# Minibinder variants against phage P2 integrase

The target was the tyrosine recombinase domain of the integrase from Escherichia phage P2. Its binding site was a largely helical surface, with a hydrophobic center bordered by polar side chains and exposed backbone.

Target sequence: PETGYLTQEEIALLLAALDGDNKKIAILCLSTGARWGEAARLKAENIIHNRVTFVKTKTNKPRTVPISEAVAKMIADNKRGFLFPDADYPRFRRTMKAIKPDLPMGQATHALRHSFATHFMINGGSIITLQRILGHTRIEQTMVYAHFAPEYLQDAIS

Starting binder, 63 residues: SPVEEVKEILMIIYENIFSLFGLSKKRKKKSRKKKKKFLIIIDPVLRKYRKRESAKKKGIKLN

Here is the predicted structure of the unmutated complex.
């Protein structure tokens, strides 16, 4: 079975159910492929000229992803400090479970990132570009999304 | 309205996704065409959302 990603319908339901900083975090993750945790810890200084830098962690190297002016306006109300001080992961997880009950426990932290990656590929994005956006060191990590590409399983007989 | 707000946010999210297609290259025409296709797809989803909200107001369970 595929890992937990949201369909367009599920994304709409989620956005309707979320509010406050949890909603802003979701918008950012769905727009950039950010993991919940790195998005929730974002500071105003990490957005410069509509480019978001997700800082180095113990397990992840830093990377920079551009965002549109429209996304920036929705998420960056504060000019200083943490952008999402009222982030509430337990509440987000409960909301996700209500929208997608079959989501395996523990997958909510990456579900939005998986959704971004899936929809990126469905709409014709290149796997190499996705690798860069997600910060994957090896293409094999990104190849789990390859089958969503429109050309992936072209009619082998035609 | 709440339906229009969700529609606007979804448009913004997917426009950002489309803009990322050109990270290694620049593309304006592709982005516009993908935006048109996206709007066609999302309108049925927003219809379903509106139906669910209306049923909730009337106390009808959705399963």
């Amino acid at each position: 079975p595929e890992t937990g990603y949201l369909t367009q319908e599920e994304i709409a339901l989620l956005l309707a159910a979320l509010d406050g900083d949890n909603k802003k975090i979701a918008i950012l993750c769905l727009s950039t492929g950010a993991r919940w945790g790195e998005a929730a810890r974002l500071k105003a200084e990490n957005i410069i000229h509509n480019r978001v830098t997700f800082v180095k962690t113990k397990t992840n190297k830093p990377r920079t992803v551009p965002i549109s002016e429209a996304v920036a306006k929705m998420i960056a109300d504060n000019k200083r400090g943490f952008l999402f001080p009222d982030a509430d992961y337990p509440r987000f997880r409960r909301t996700m479970k209500a929208i997608k009950p079959d989501l395996p426990m523990g997958q909510a932290t990456h579900a939005l990132r998986h959704s971004f990656a899936t929809h990126f590929m469905i709409n014709g994005g290149s796997i190499i570009t996705l690798q860069r956006i997600l910060g994957h060191t090896r293409i094999e990590q990104t190849m789990v999304y390859a089958h969503f590409a429109p050309e992936y399983l072209q009619d082998a007989i035609s | 309205s709440p339906v229009e707000e969700v529609k606007e946010i979804l448009m913004i999210i997917y426009e950002n996704i489309f803009s990322l297609f050109g990270l290694s290259k620049k593309r304006k025409k592709k982005s516009r065409k993908k935006k048109k296709k996206f709007l066609i797809i999302i309108d049925p989803v927003l219809r379903k959302y509106r139906k669910r909200e209306s049923a909730k107001k009337k106390g009808i369970k959705l399963n």

The binder's first helix lay along the hydrophobic center, while its second mainly met the target's N-terminal helix. All structures and outcomes here were predicted by computation, and none was measured. Each mutant was made from the baseline, the best design up to that point, and compared with it. Mutations always refer to the binder.

## p.Ser31Ala

Binder Ser31, in helix 2, had no lasting contact with the target. The alanine mutant was far superior by the score and became the baseline. Ala31 made no contact either, but the pose shifted: binder Lys35 and Phe38 reached target Gln8, and binder Ile42 met target Glu9, while binder Tyr14 lost its hydrogen bond to target His119. Alanine's preference for helices may have steadied helix 2.

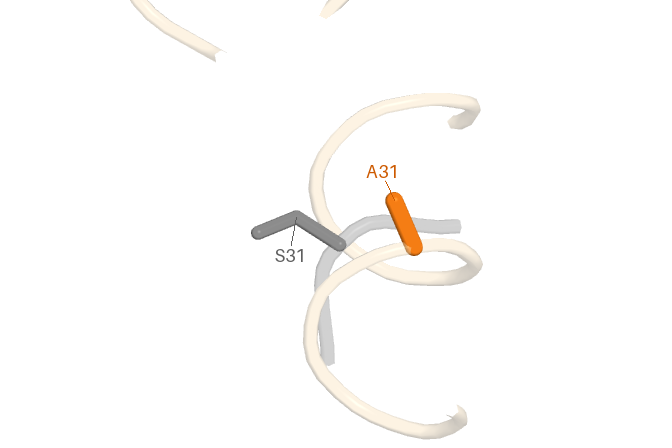
The p.Ser31Ala site, with the old binder overlaid on the new pose; old side chains are gray, new ones orange and target residues blue, though none is near enough here. Only one of the repeated predictions is pictured each time, with dashes for its possible hydrogen bonds; a bond that most other predictions lack is treated as absent in the text.

## p.Leu10Val and p.Arg27Glu

Leu10 in binder helix 1 touched target Ala12 and Leu15, and Arg27 in helix 2 rested against target Tyr152. The pair was expected to make little difference and was not kept. The shorter valine reached only Ala12, and glutamate left Tyr152. A restored hydrogen bond between binder Tyr14 and target His119 may have compensated.

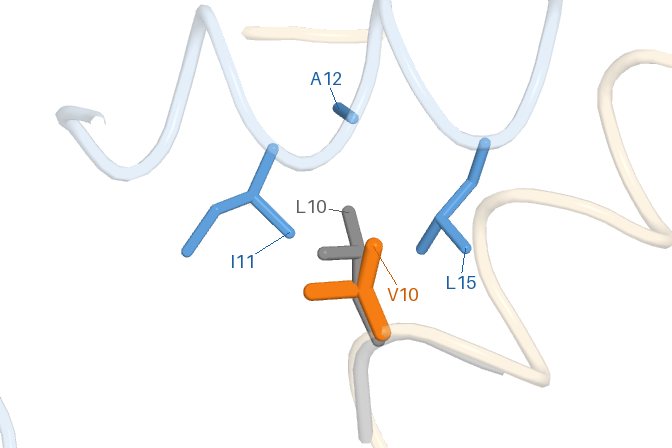
The p.Leu10Val mutation beside target Ile11, Ala12 and Leu15.

## p.Asn16Gln

Binder Asn16, in helix 1, hydrogen-bonded to the backbone of target Ser31 and Ser68 and to the Ser68 side chain. Glutamine was comparable by the score, so the baseline stood. The longer amide exchanged the side-chain bond for one to the backbone of target Pro66, apparently an even trade.

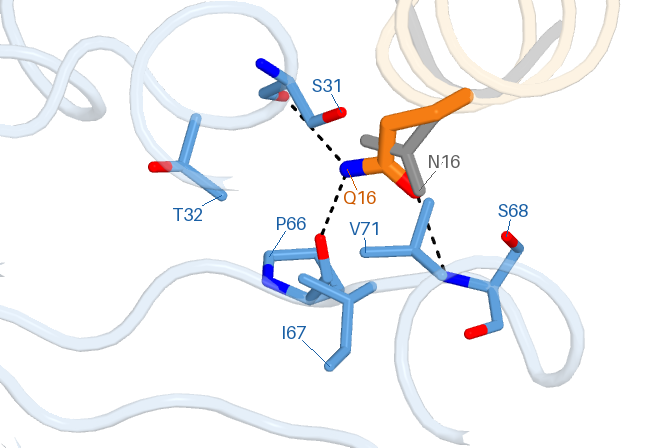
The p.Asn16Gln mutation among target Ser31, Pro66, Ile67, Ser68 and Val71.

## p.Leu10Val, p.Phe38Asn and p.Val45Ile

Binder Leu10 lay against target Ala12 and Leu15, while Phe38 and Val45 in helix 2 met target Gln8 and Glu9, respectively. This combination was expected to hurt greatly and was dropped. Valine lost Leu15, asparagine only grazed Gln8, and isoleucine moved to target Leu13. Binder Lys35 also lost its bond to Gln8. Loosening both helices together may have been the cost.

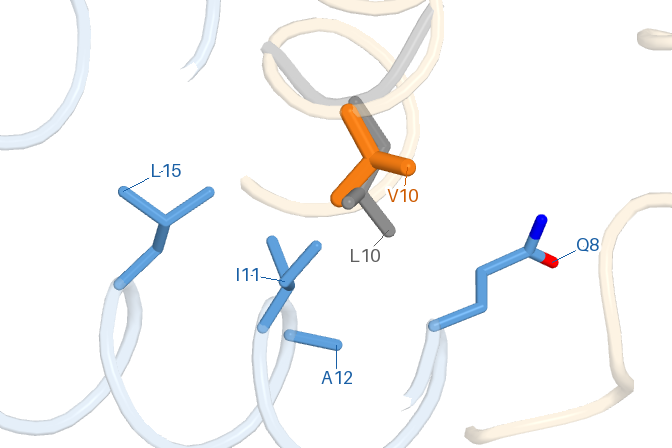
The p.Leu10Val mutation near target Gln8, Ile11, Ala12 and Leu15.

## p.Arg27Glu and p.Val45Ile

Binder Arg27 contacted target Tyr152, and binder Val45 contacted target Glu9. The double mutant was inferior by the score and was set aside. Isoleucine kept Glu9, but glutamate lost Tyr152. That loss may have contributed, although it had been tolerated alongside p.Leu10Val.

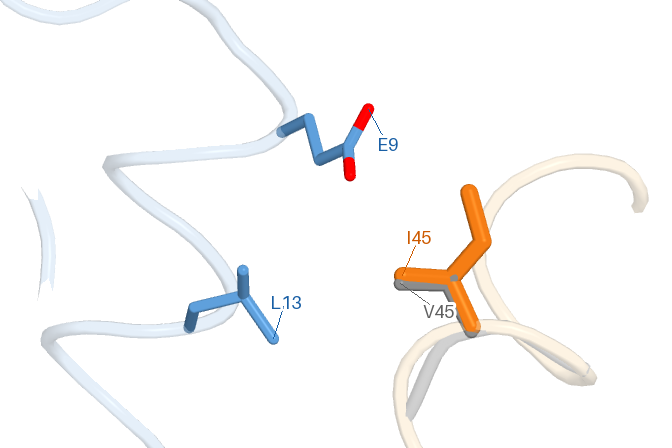
The p.Val45Ile mutation with target Glu9 and Leu13.

## p.Phe21Tyr and p.Phe38Ser

Phe21, late in binder helix 1, sat against target Phe120, Asn123, Gly124 and Gly125; binder Phe38 covered target Gln8. The mutant proved far inferior by the score and was discarded. Tyrosine added hydrogen bonds to the Phe120 and Asn123 backbone, and serine bonded to Gln8, but binder Leu10 left target Ala12 and Leu15. The new bonds perhaps failed to repay the lost packing and the cost of stripping water from hydroxyl groups.

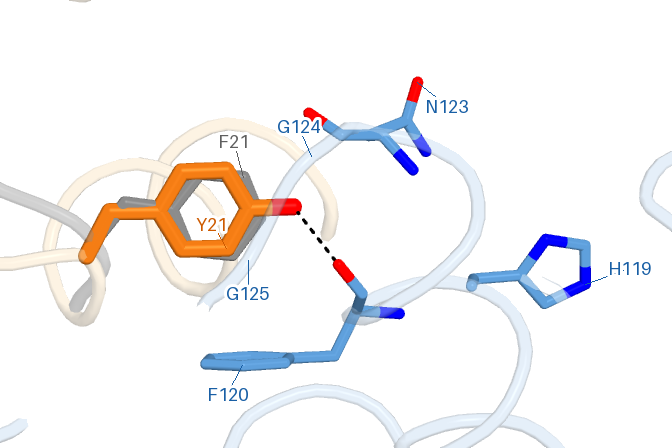
The p.Phe21Tyr mutation beside target Phe120, Asn123, Gly124 and Gly125.

## p.Arg27Trp

Binder Arg27 leaned on target Tyr152. Replacing it with tryptophan was expected to hurt, so arginine stayed. The indole still touched Tyr152 and no other contact changed, leaving the result unexplained.

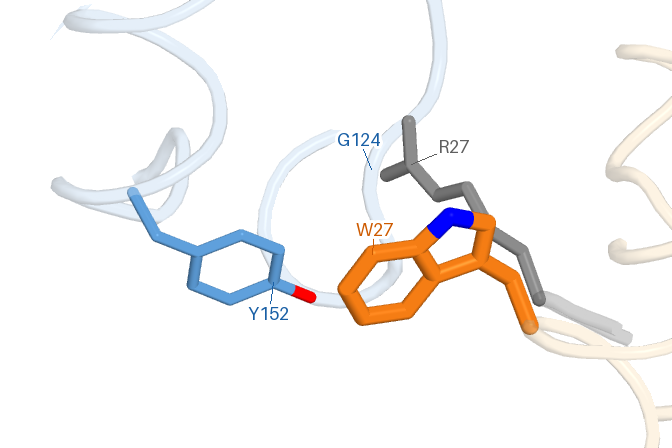
The p.Arg27Trp mutation with target Gly124 and Tyr152.

## p.Arg27Phe

The same arginine beside target Tyr152 was changed to phenylalanine. By the score this mutant was far inferior, and it was not retained. The ring met target Ser126 instead, and binder Lys35 and Phe38 both lost target Gln8, suggesting that helix 2 had been unseated.

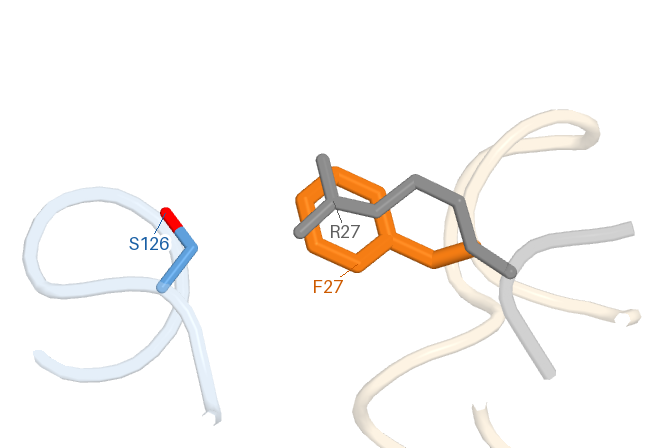
The p.Arg27Phe mutation near target Ser126, with the old binder overlaid on the new pose.

## p.Val45Ile and p.Arg50Phe

In binder helix 2, Val45 touched target Glu9 and Arg50 only brushed target Ala16. The pair was expected to help slightly and entered the baseline. Isoleucine held the Glu9 contact, while phenylalanine settled onto Ala16. A nonpolar ring plausibly suited that methyl group better than arginine did, though neither mutation was tested alone.

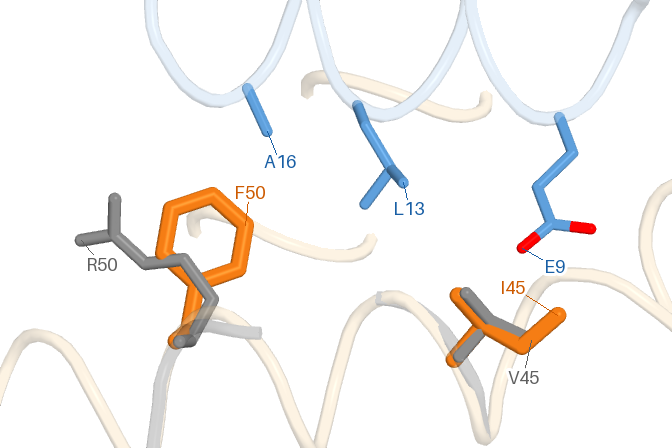
The p.Val45Ile and p.Arg50Phe mutations with target Glu9, Leu13 and Ala16.

## p.Lys35Thr

Binder Lys35 donated a hydrogen bond to target Gln8. Threonine came out about level by the score and was not adopted. The short side chain lost touch with the target, but binder Tyr14 regained target His119, possibly offsetting the loss.

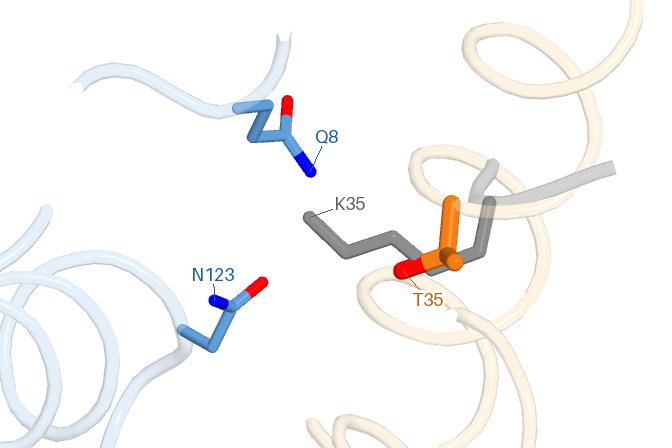
The p.Lys35Thr mutation with target Gln8 and Asn123.

## p.Ile9Tyr, p.Phe38Met and p.Tyr49Leu

Ile9 in binder helix 1 nestled against target Leu15 and Ile27. In helix 2, Phe38 met target Gln8, and Tyr49 spanned target Leu13, Ala16 and Ala17. Together the mutations were expected to hurt greatly and were rejected. Tyr9 exchanged Leu15 for target Lys23, which lost its salt bridge to binder Glu5. Methionine kept Gln8, but leucine scarcely reached its patch. Crowding at position 9 and poorer coverage at 49 could both have mattered.

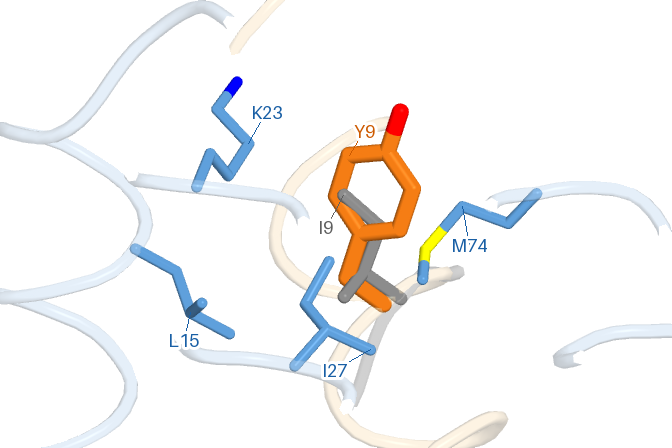
The p.Ile9Tyr mutation among target Leu15, Lys23, Ile27 and Met74.

## p.Ile12Phe, p.Phe38Thr and p.Tyr49Phe

Ile12 in binder helix 1 touched target Ala70, Val71 and Met74. Binder Phe38 met target Gln8, and binder Tyr49 covered target Leu13, Ala16 and Ala17. The mutant was roughly equivalent by the score, leaving the baseline unchanged. Phe12 lost Val71, threonine still touched Gln8, and Phe49 covered the same patch, suggesting that the tyrosine hydroxyl was dispensable.

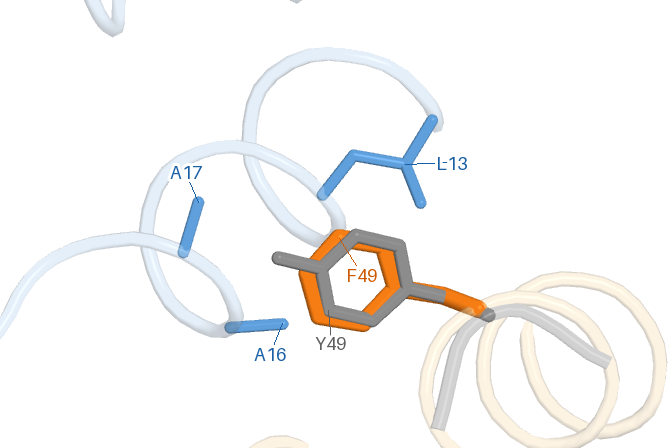
The p.Tyr49Phe mutation beside target Leu13, Ala16 and Ala17.

## p.Phe18Thr

Binder Phe18, in helix 1, rested on target Asn123. The mutation was expected neither to help nor to hurt and was not carried forward. Threonine made no stable contact, so the ring probably contributed little at this polar edge.

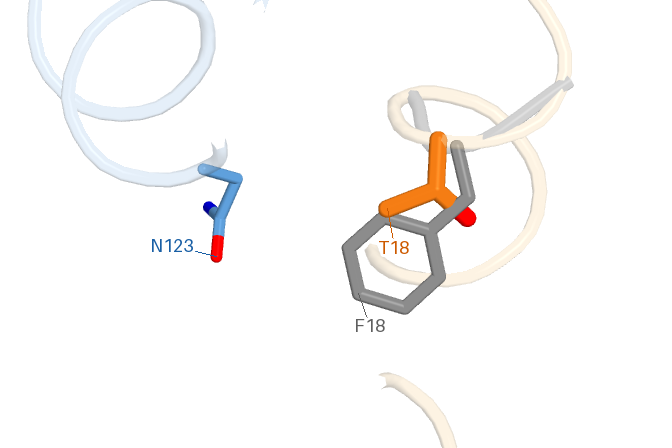
The p.Phe18Thr mutation near target Asn123.

## p.Leu10Ile

Binder Leu10 touched target Ala12 and Leu15. Its isomer was comparable by the score, and the baseline held. Isoleucine reached only Ala12, but binder Ile13 picked up Leu15, which may have filled the gap.

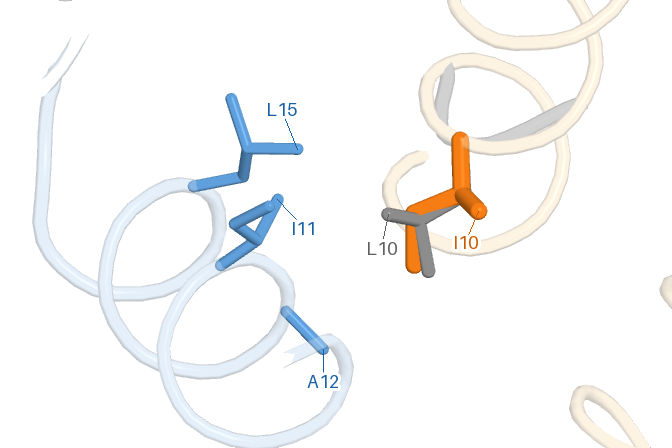
The p.Leu10Ile mutation with target Ile11, Ala12 and Leu15.

## p.Leu10Ile, p.Phe21Ala and p.Asp43Glu

Binder Leu10 met target Ala12 and Leu15, and binder Phe21 covered target Phe120 and Asn123 through Gly125. Asp43 in helix 2 had no persistent target partner. This mutant was superior by the score and became the baseline. Ile10 kept Ala12, Ala21 kept only Phe120, and Glu43 stayed off the interface. Binder Ile13 gained target Leu15, and binder Tyr14 hydrogen-bonded to target His119. Since p.Leu10Ile alone was neutral, the gain presumably required at least one of the others; removing the ring may have let helix 1 settle.

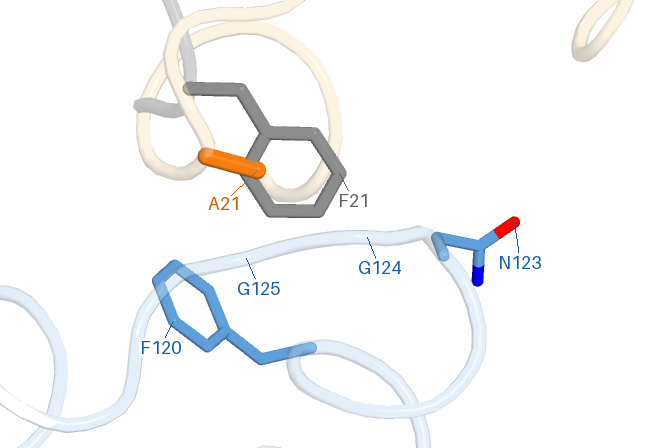
The p.Phe21Ala mutation beside target Phe120, Asn123, Gly124 and Gly125.

## p.Phe18Trp, p.Phe38Arg and p.Ser54Lys

Binder Phe18 touched target Asn123, binder Phe38 lay over target Gln8 and Glu9, and Ser54 in helix 2 had no regular contact. The set was expected to have little effect and was not kept. Tryptophan added a hydrogen bond to Asn123, arginine retained only Gln8, and lysine remained free. Loss of the salt bridge between binder Glu5 and target Lys23 may have cancelled any gain.

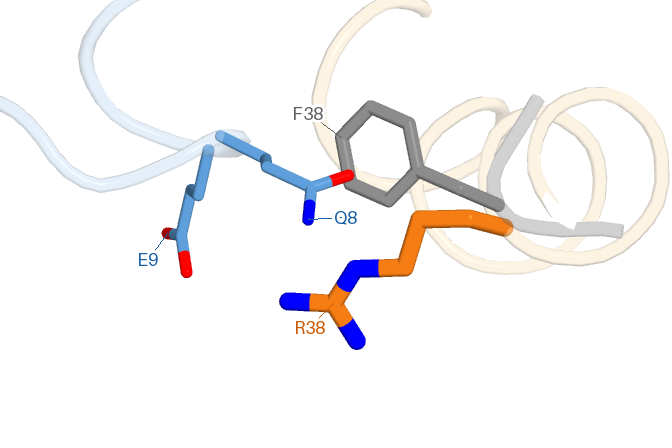
The p.Phe38Arg mutation with target Gln8 and Glu9.

## The final design and what the predictions favor

The best design carried p.Leu10Ile, p.Phe21Ala, p.Ser31Ala, p.Asp43Glu, p.Val45Ile and p.Arg50Phe. It was far superior to the start by the score, with a confidently predicted interface.

Final sequence: SPVEEVKEIIMIIYENIFSLAGLSKKRKKKARKKKKKFLIIIEPILRKYFKRESAKKKGIKLN

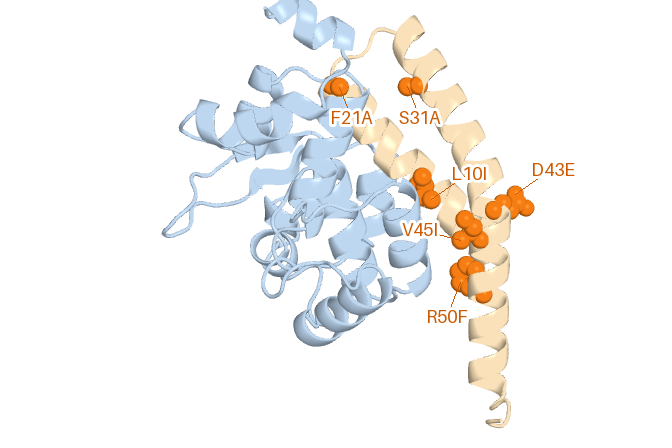
The final complex, with the target pale blue, the binder pale orange and side chains that differ from the start as orange spheres.

The predictions favored an aliphatic face on helix 1. Binder Val6, Ile9, Ile10 and Ile13 covered target Ala12, Leu15 and Ile27; binder Ile12 met target Val71 and Met74; and binder Ile17 and Leu20 covered target Phe116 and Phe120. Around these, an acid at binder position 5 paired with target Lys23, a tyrosine at 14 bonded to target His119, and an amide at 16 satisfied exposed target backbone. Alanine sufficed at 21.

On helix 2, the models favored alanine at 31, arginine at 27, and aromatic rings at 49 and 50 over target Ala16. Position 38 worked with side chains that lay against target Gln8, although it was never varied alone. The clearest things to avoid were tryptophan and phenylalanine at 27. Tyrosine at 9 or 21, asparagine, serine or methionine at 38, and leucine at 49 were suspect, but appeared only in combinations.